Single swaps in a nanobody designed against an acyl carrier protein

The target is an acyl carrier protein from Sphingobium.

Target sequence: MPITPEAILEIVVAETGLPEDSVRPDVTLAELDIASLDLASIAFEIEDRLGVEISTDDLKPDMTVAAFVEHVQSLKSA

Starting nanobody, numbered sequentially like the target: DVQLVESGGGLVQAGGSLGLSCAASGTSISLGKVGWYRQAPGKQREMVATSRSRQPPEYADSAKGRFTISRDNAKNTVYLQMNSLKPEDTAVYYCNYHALRYLGPSIDYWGQGTQVTVSS

Predicted structure:
Amino acid sequence: MPITPEAILEIVVAETGLPEDSVRPDVTLAELDIASLDLASIAFEIEDRLGVEISTDDLKPDMTVAAFVEHVQSLKSA
Amino acid sequence: DVQLVESGGGLVQAGGSLGLSCAASGTSISLGKVGWYRQAPGKQREMVATSRSRQPPEYADSAKGRFTISRDNAKNTVYLQMNSLKPEDTAVYYCNYHALRYLGPSIDYWGQGTQVTVSS
């Protein structure tokens, strides 16, 4: 299954409970104020559901959502 | 194309139960929010129950304790178990798939609906 931005966004919203409209391409992960446990959950679900090697280190605070999406799309298959 | 096909509607006496099913194709329900909505004649469509992966289901106040949404991702199917039905539950019930969009507003996909009629 191709890794789409929409699939990544759905995982972020599902794991954090953030308002859908707040997870915009130009917002940084820091601006979303995501809890540490939710960051771990996002990484786990991306690896599990999208089949890529990822850890919480891949979710850096200064990344925009757009940069994070592109990063996930570049990751190696798990 | 995303398609949603509801089944299970019918006529039931007050106090009775019905189970609704919604088979999805053209997408995986694990990649979006699914739900059941209903519309009675002359009223606006209203949320009954929604489910998003790994989150607890949400229910309208009128449905809490009586209705249960569930999903089977392997069968790409959403269910609504309705117990203790009341005449005010009479409506057309619609399956919904709510998909996020990266650039642009979210998209809602709807089935054709299935009629539920609860007689007093």

All structures and outcomes here are computed rather than measured, and real binding may differ.

The first variant, S30N in CDR1, leaves predicted binding essentially unchanged. Serine and asparagine both hydrogen bond to target R49 through the backbone, a contact that needs no particular side chain. The starting design remains the current lead.

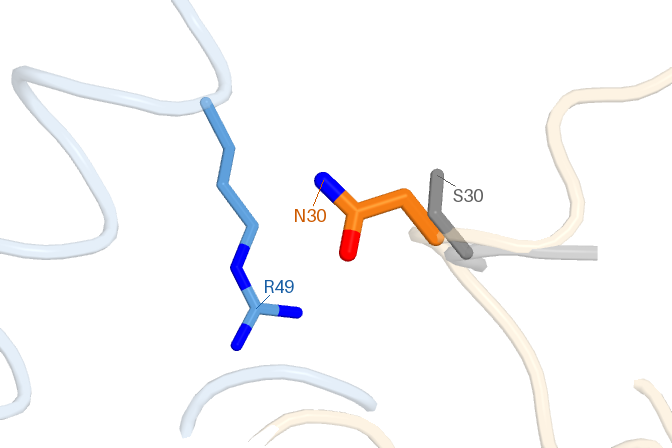
S30N beside target R49, with the old side chain gray, the new one orange and target residues blue. The close-ups each come from a single predicted structure, whose polar contacts are dashed; the text counts only contacts that most of the models share.

With Q55S in CDR2, predicted affinity holds about level. Serine keeps the hydrogen bond to the backbone of target A14 but loses glutamine's packing there. Binder R54 trades its salt bridge with target E15 for one with D48, and binder S53 gains a hydrogen bond to target R49, so gains may offset losses.

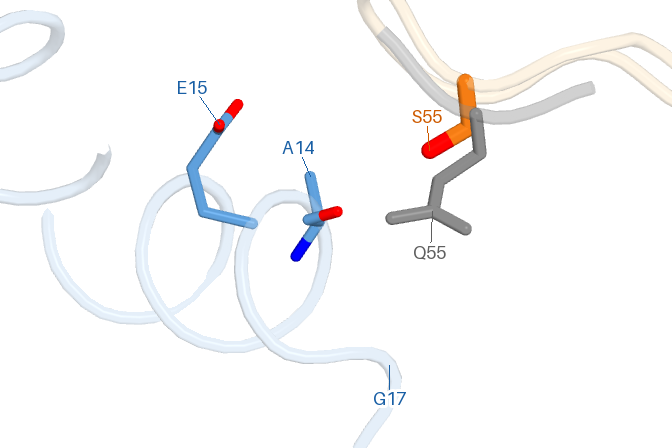
Q55S with target A14, E15 and G17.

Y102N in CDR3 reduces predicted binding. The tyrosine lies against target P5, L9, P25 and A66, while its backbone hydrogen bonds to E6. The variant cannot be placed reliably, probably because a small polar amide is a poor cover for this nonpolar patch.

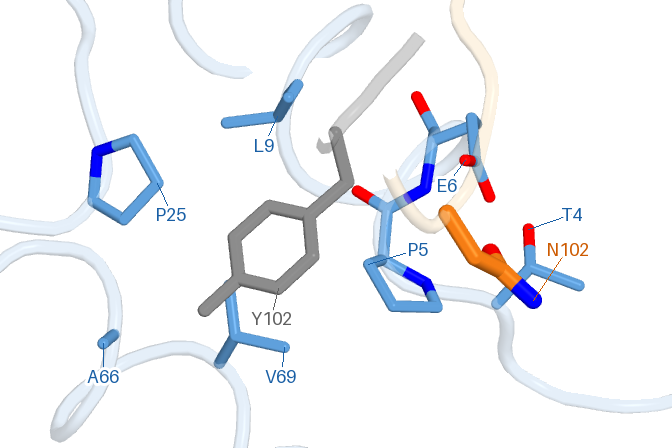
Y102N laid onto the earlier design's pose, with target P5, E6, L9, P25 and A66.

Computed binding hardly moves with S30Q. The backbone hydrogen bond to target R49 disappears and the longer glutamine rests against target M1, apparently an even exchange.

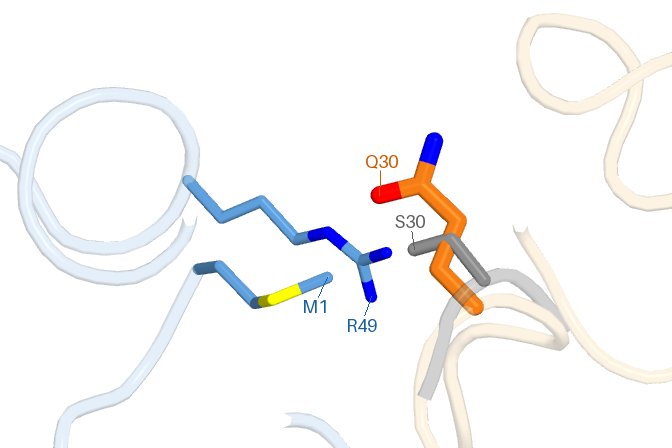
S30Q with target M1 and R49.

The modelled interaction gets weaker with R52N in CDR2. Arginine lies along target E10, V13 and A14 and forms salt bridges with E10 and E20. Asparagine is probably too short and polar to replace that packing, though the variant's own pose is uncertain.

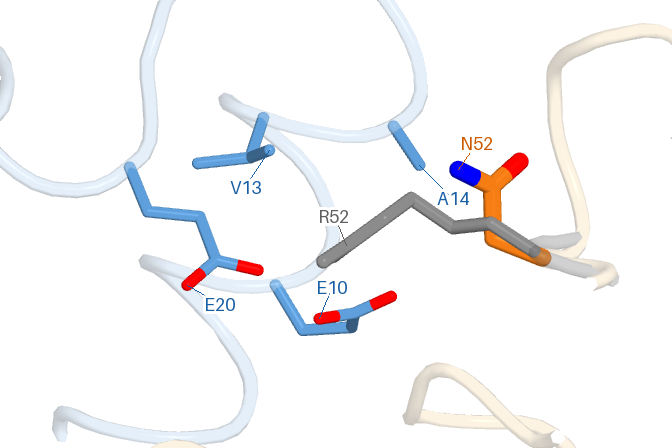
R52N laid onto the earlier design's pose, with target E10, V13, A14 and E20.

S53K, also in CDR2, makes little difference to predicted affinity. Serine only grazes target A14 and R49, whereas lysine forms a salt bridge with target D48 and leans on R49. This brings two positive charges together, and binder R52 loses its packing on target V13, which may cancel the benefit.

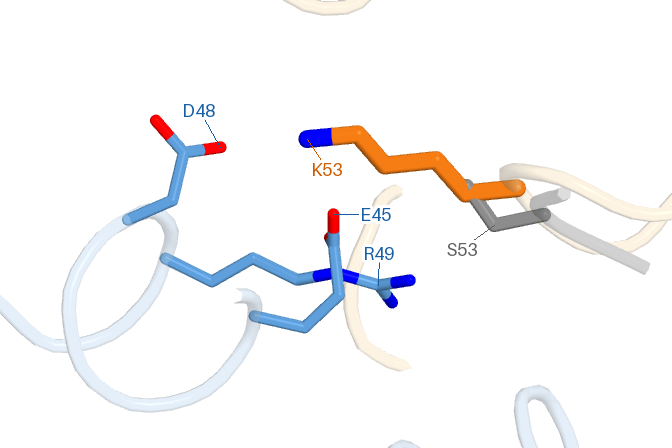
S53K with target E45, D48 and R49.

Predicted affinity decreases sharply with R52E, and no dependable pose emerges. The swap puts a negative charge where arginine paired with target E10 and E20, so repulsion is the likely cause.

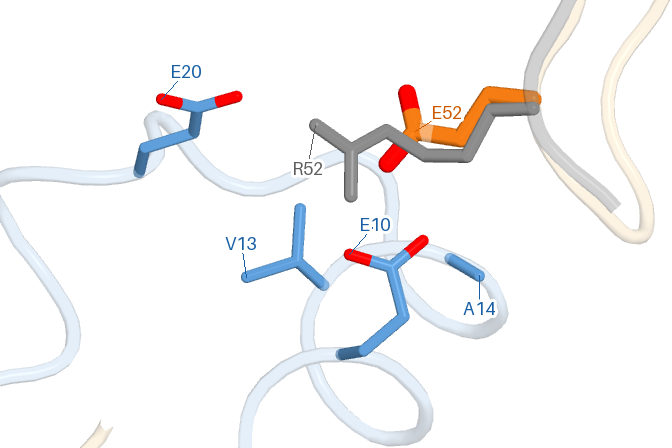
R52E laid onto the earlier design's pose, with target E10, V13, A14 and E20.

R52K leaves computed binding about where it was. Lysine keeps the charge but makes no consistent contact with the target. Binder Y102 gains contacts with target R24 and V69, while binder S30 and R54 lose theirs with target R49 and E15, respectively. Arginine's salt bridges therefore appear dispensable.

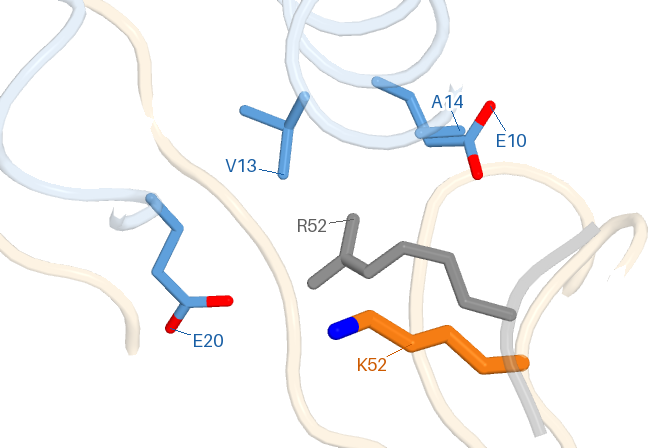
R52K with target E10, V13, A14 and E20.

With L100R in CDR3, predicted binding is greatly reduced. Leucine sits against target L9, V13 and E20, and the variant has no reliable pose. Despite the acidic surroundings, a long charged side chain seems ill suited to a spot lined by two hydrophobic residues.

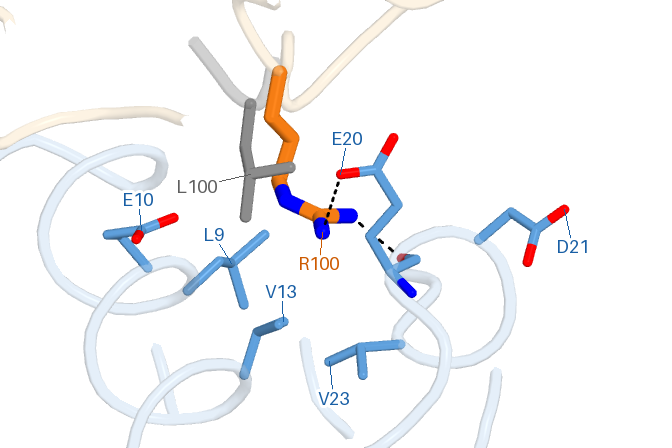
L100R with target L9, E10, V13 and E20.

Computed binding goes up with R101E in CDR3, and this variant becomes the current lead. Arginine makes only glancing contact with target E6 and L9. Glutamate sits near the like charge of E6, and binder Y102 loses its packing on target A66, so the contacts do not explain the gain.

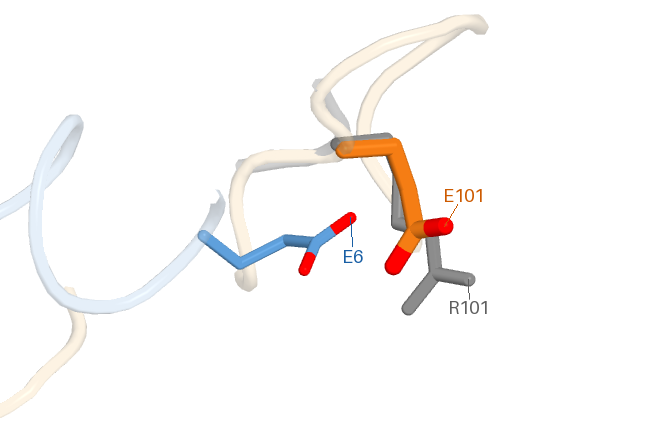
R101E beside target E6.

On this new background, L31F in CDR1 leaves the modelled interaction about as strong. Leucine touches target A7, and the larger ring also reaches target R49 and L50. The broader contact brings no clear advantage, so L31 is retained.

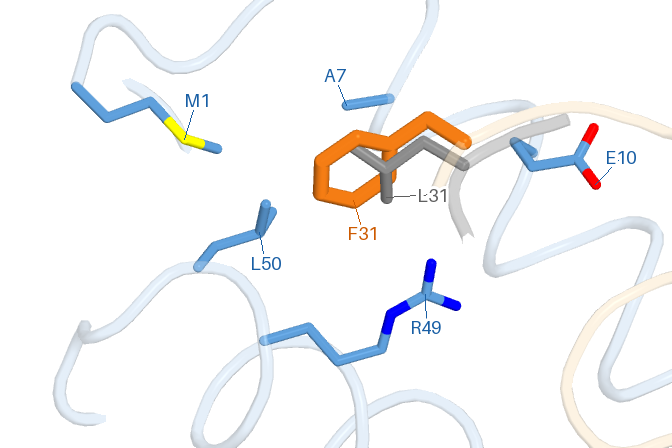
L31F with target A7, R49 and L50.

Predicted affinity increases with R52F, which joins R101E in the current lead. Phenylalanine gives up the salt bridges to target E10 and E20 but still covers V13 and A14. Binder S53 gains a hydrogen bond to target R49 as binder S30 loses one, and binder R54 switches from target E15 to D48. A ring plausibly suits this nonpolar stretch of helix better than a charged chain, although the neighbouring shifts may contribute.

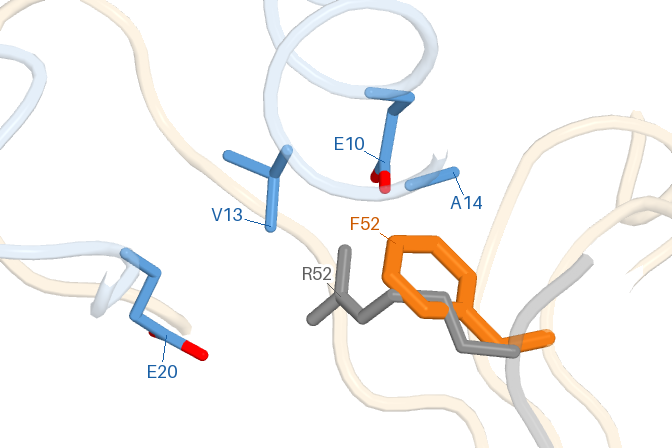
R52F with target E10, V13, A14 and E20.

S30F is far inferior to the current lead by the score. Serine now has no stable target contact, and phenylalanine merely brushes target M1 and E10. A bulky hydrophobic group may be unwelcome where it finds so little to cover, but the contacts do not account for so large a loss.

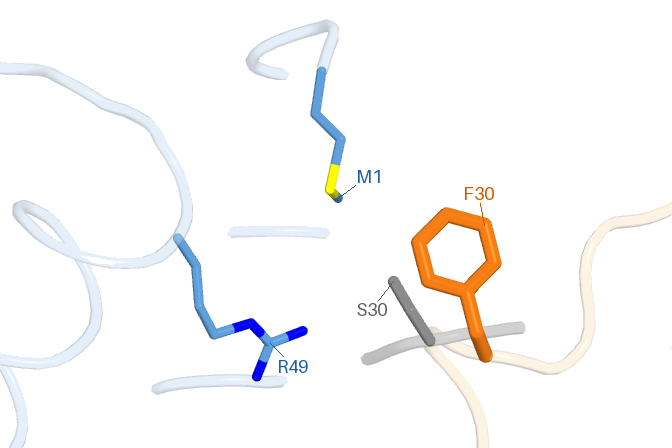
S30F with target M1 and R49.

Computed binding goes down steeply with S106D in CDR3. Serine hydrogen bonds to target E20, and the variant cannot be positioned with confidence. Aspartate probably replaces a hydrogen bond donor with a charge that repels E20 and the adjacent target D21.

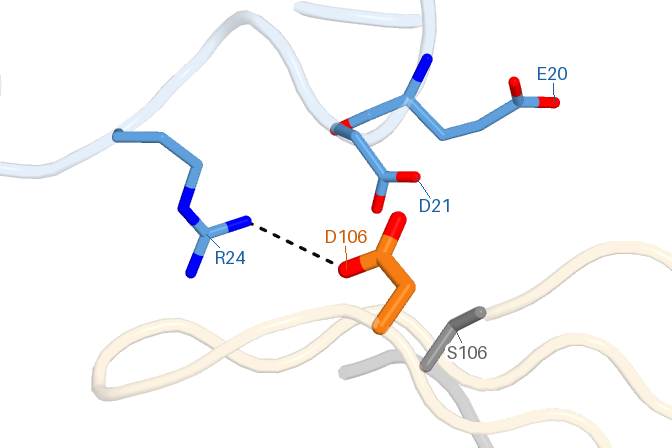
S106D with target E20, D21 and R24.

The modelled interaction gets much weaker with L100D. In the current lead, leucine nestles against target L9, E10 and E20. The variant adopts a different pose, in which aspartate only skims target S36. Both charges fare badly at this position, suggesting that it needs a hydrophobic side chain.

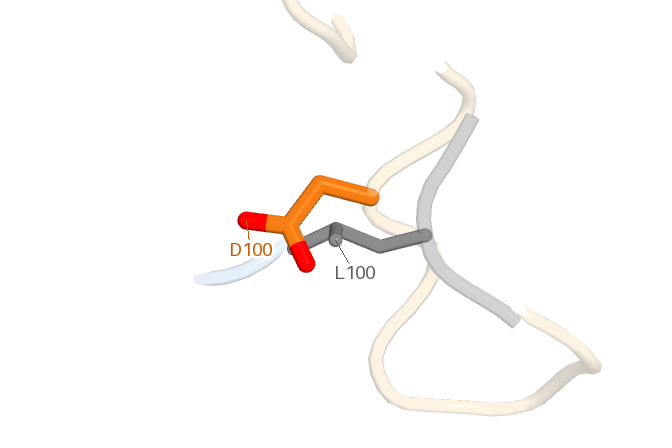
L100D with the old binder laid onto the new pose, where no target residue is close enough to be drawn.

Predicted binding is improved by S30D, which is carried forward. Where serine had no lasting contact, aspartate restores the backbone hydrogen bond to target R49 and adds a salt bridge to it. The charge is the likely advantage, since the similarly shaped but neutral asparagine made no difference on the starting background.

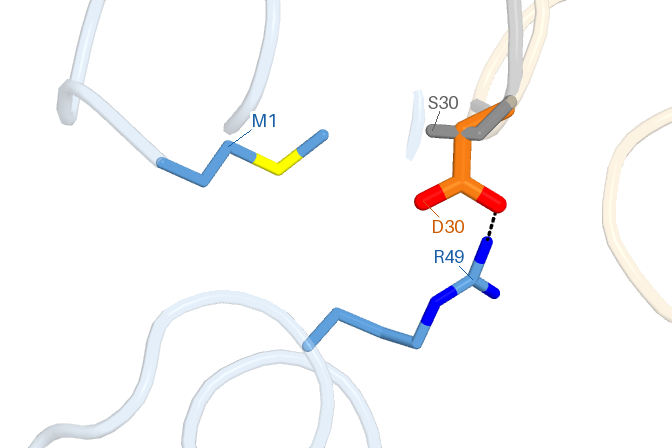
S30D with target M1 and R49.

The best design overall combines S30D, R52F and R101E. Its predicted binding is far stronger than that of the starting nanobody, and its interface is modelled with confidence.

Final sequence: DVQLVESGGGLVQAGGSLGLSCAASGTSIDLGKVGWYRQAPGKQREMVATSFSRQPPEYADSAKGRFTISRDNAKNTVYLQMNSLKPEDTAVYYCNYHALEYLGPSIDYWGQGTQVTVSS

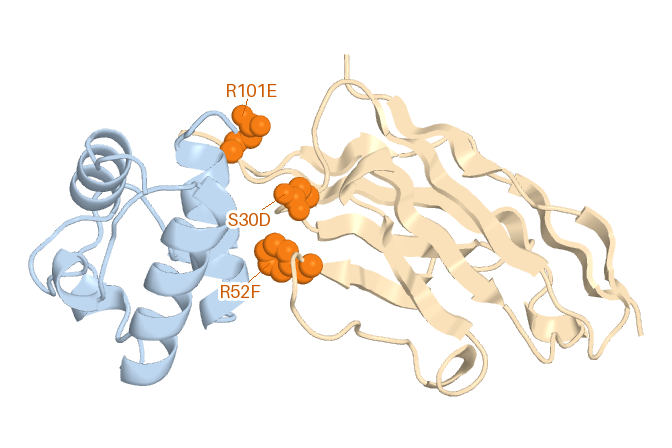
The whole final complex, with the target pale blue, the binder pale orange and the side chains that differ from the start as orange spheres.

Although this target is acidic, the predictions favor covering its nonpolar patches over adding positive charge. They favor an aromatic ring at binder position 52 over target V13 and A14, leucine at 100 against target L9 and V13, and tyrosine at 102 across target P5, L9, P25 and V69. Around this core, they favor aspartate at binder position 30 facing target R49 and a neutral hydrogen bond donor at 106 for target E20. Glutamate is preferred to arginine at 101, for unclear reasons. Binder H98 also hydrogen bonds to target E20, and binder R54 pairs with target E45 and D48, though neither is varied here.

Binder positions 31, 53 and 55 tolerate the swaps tried. The predictions argue against either charge at 100, acidic residues at 52 or 106, a short polar side chain at 52 or 102, and a bulky aromatic ring at 30.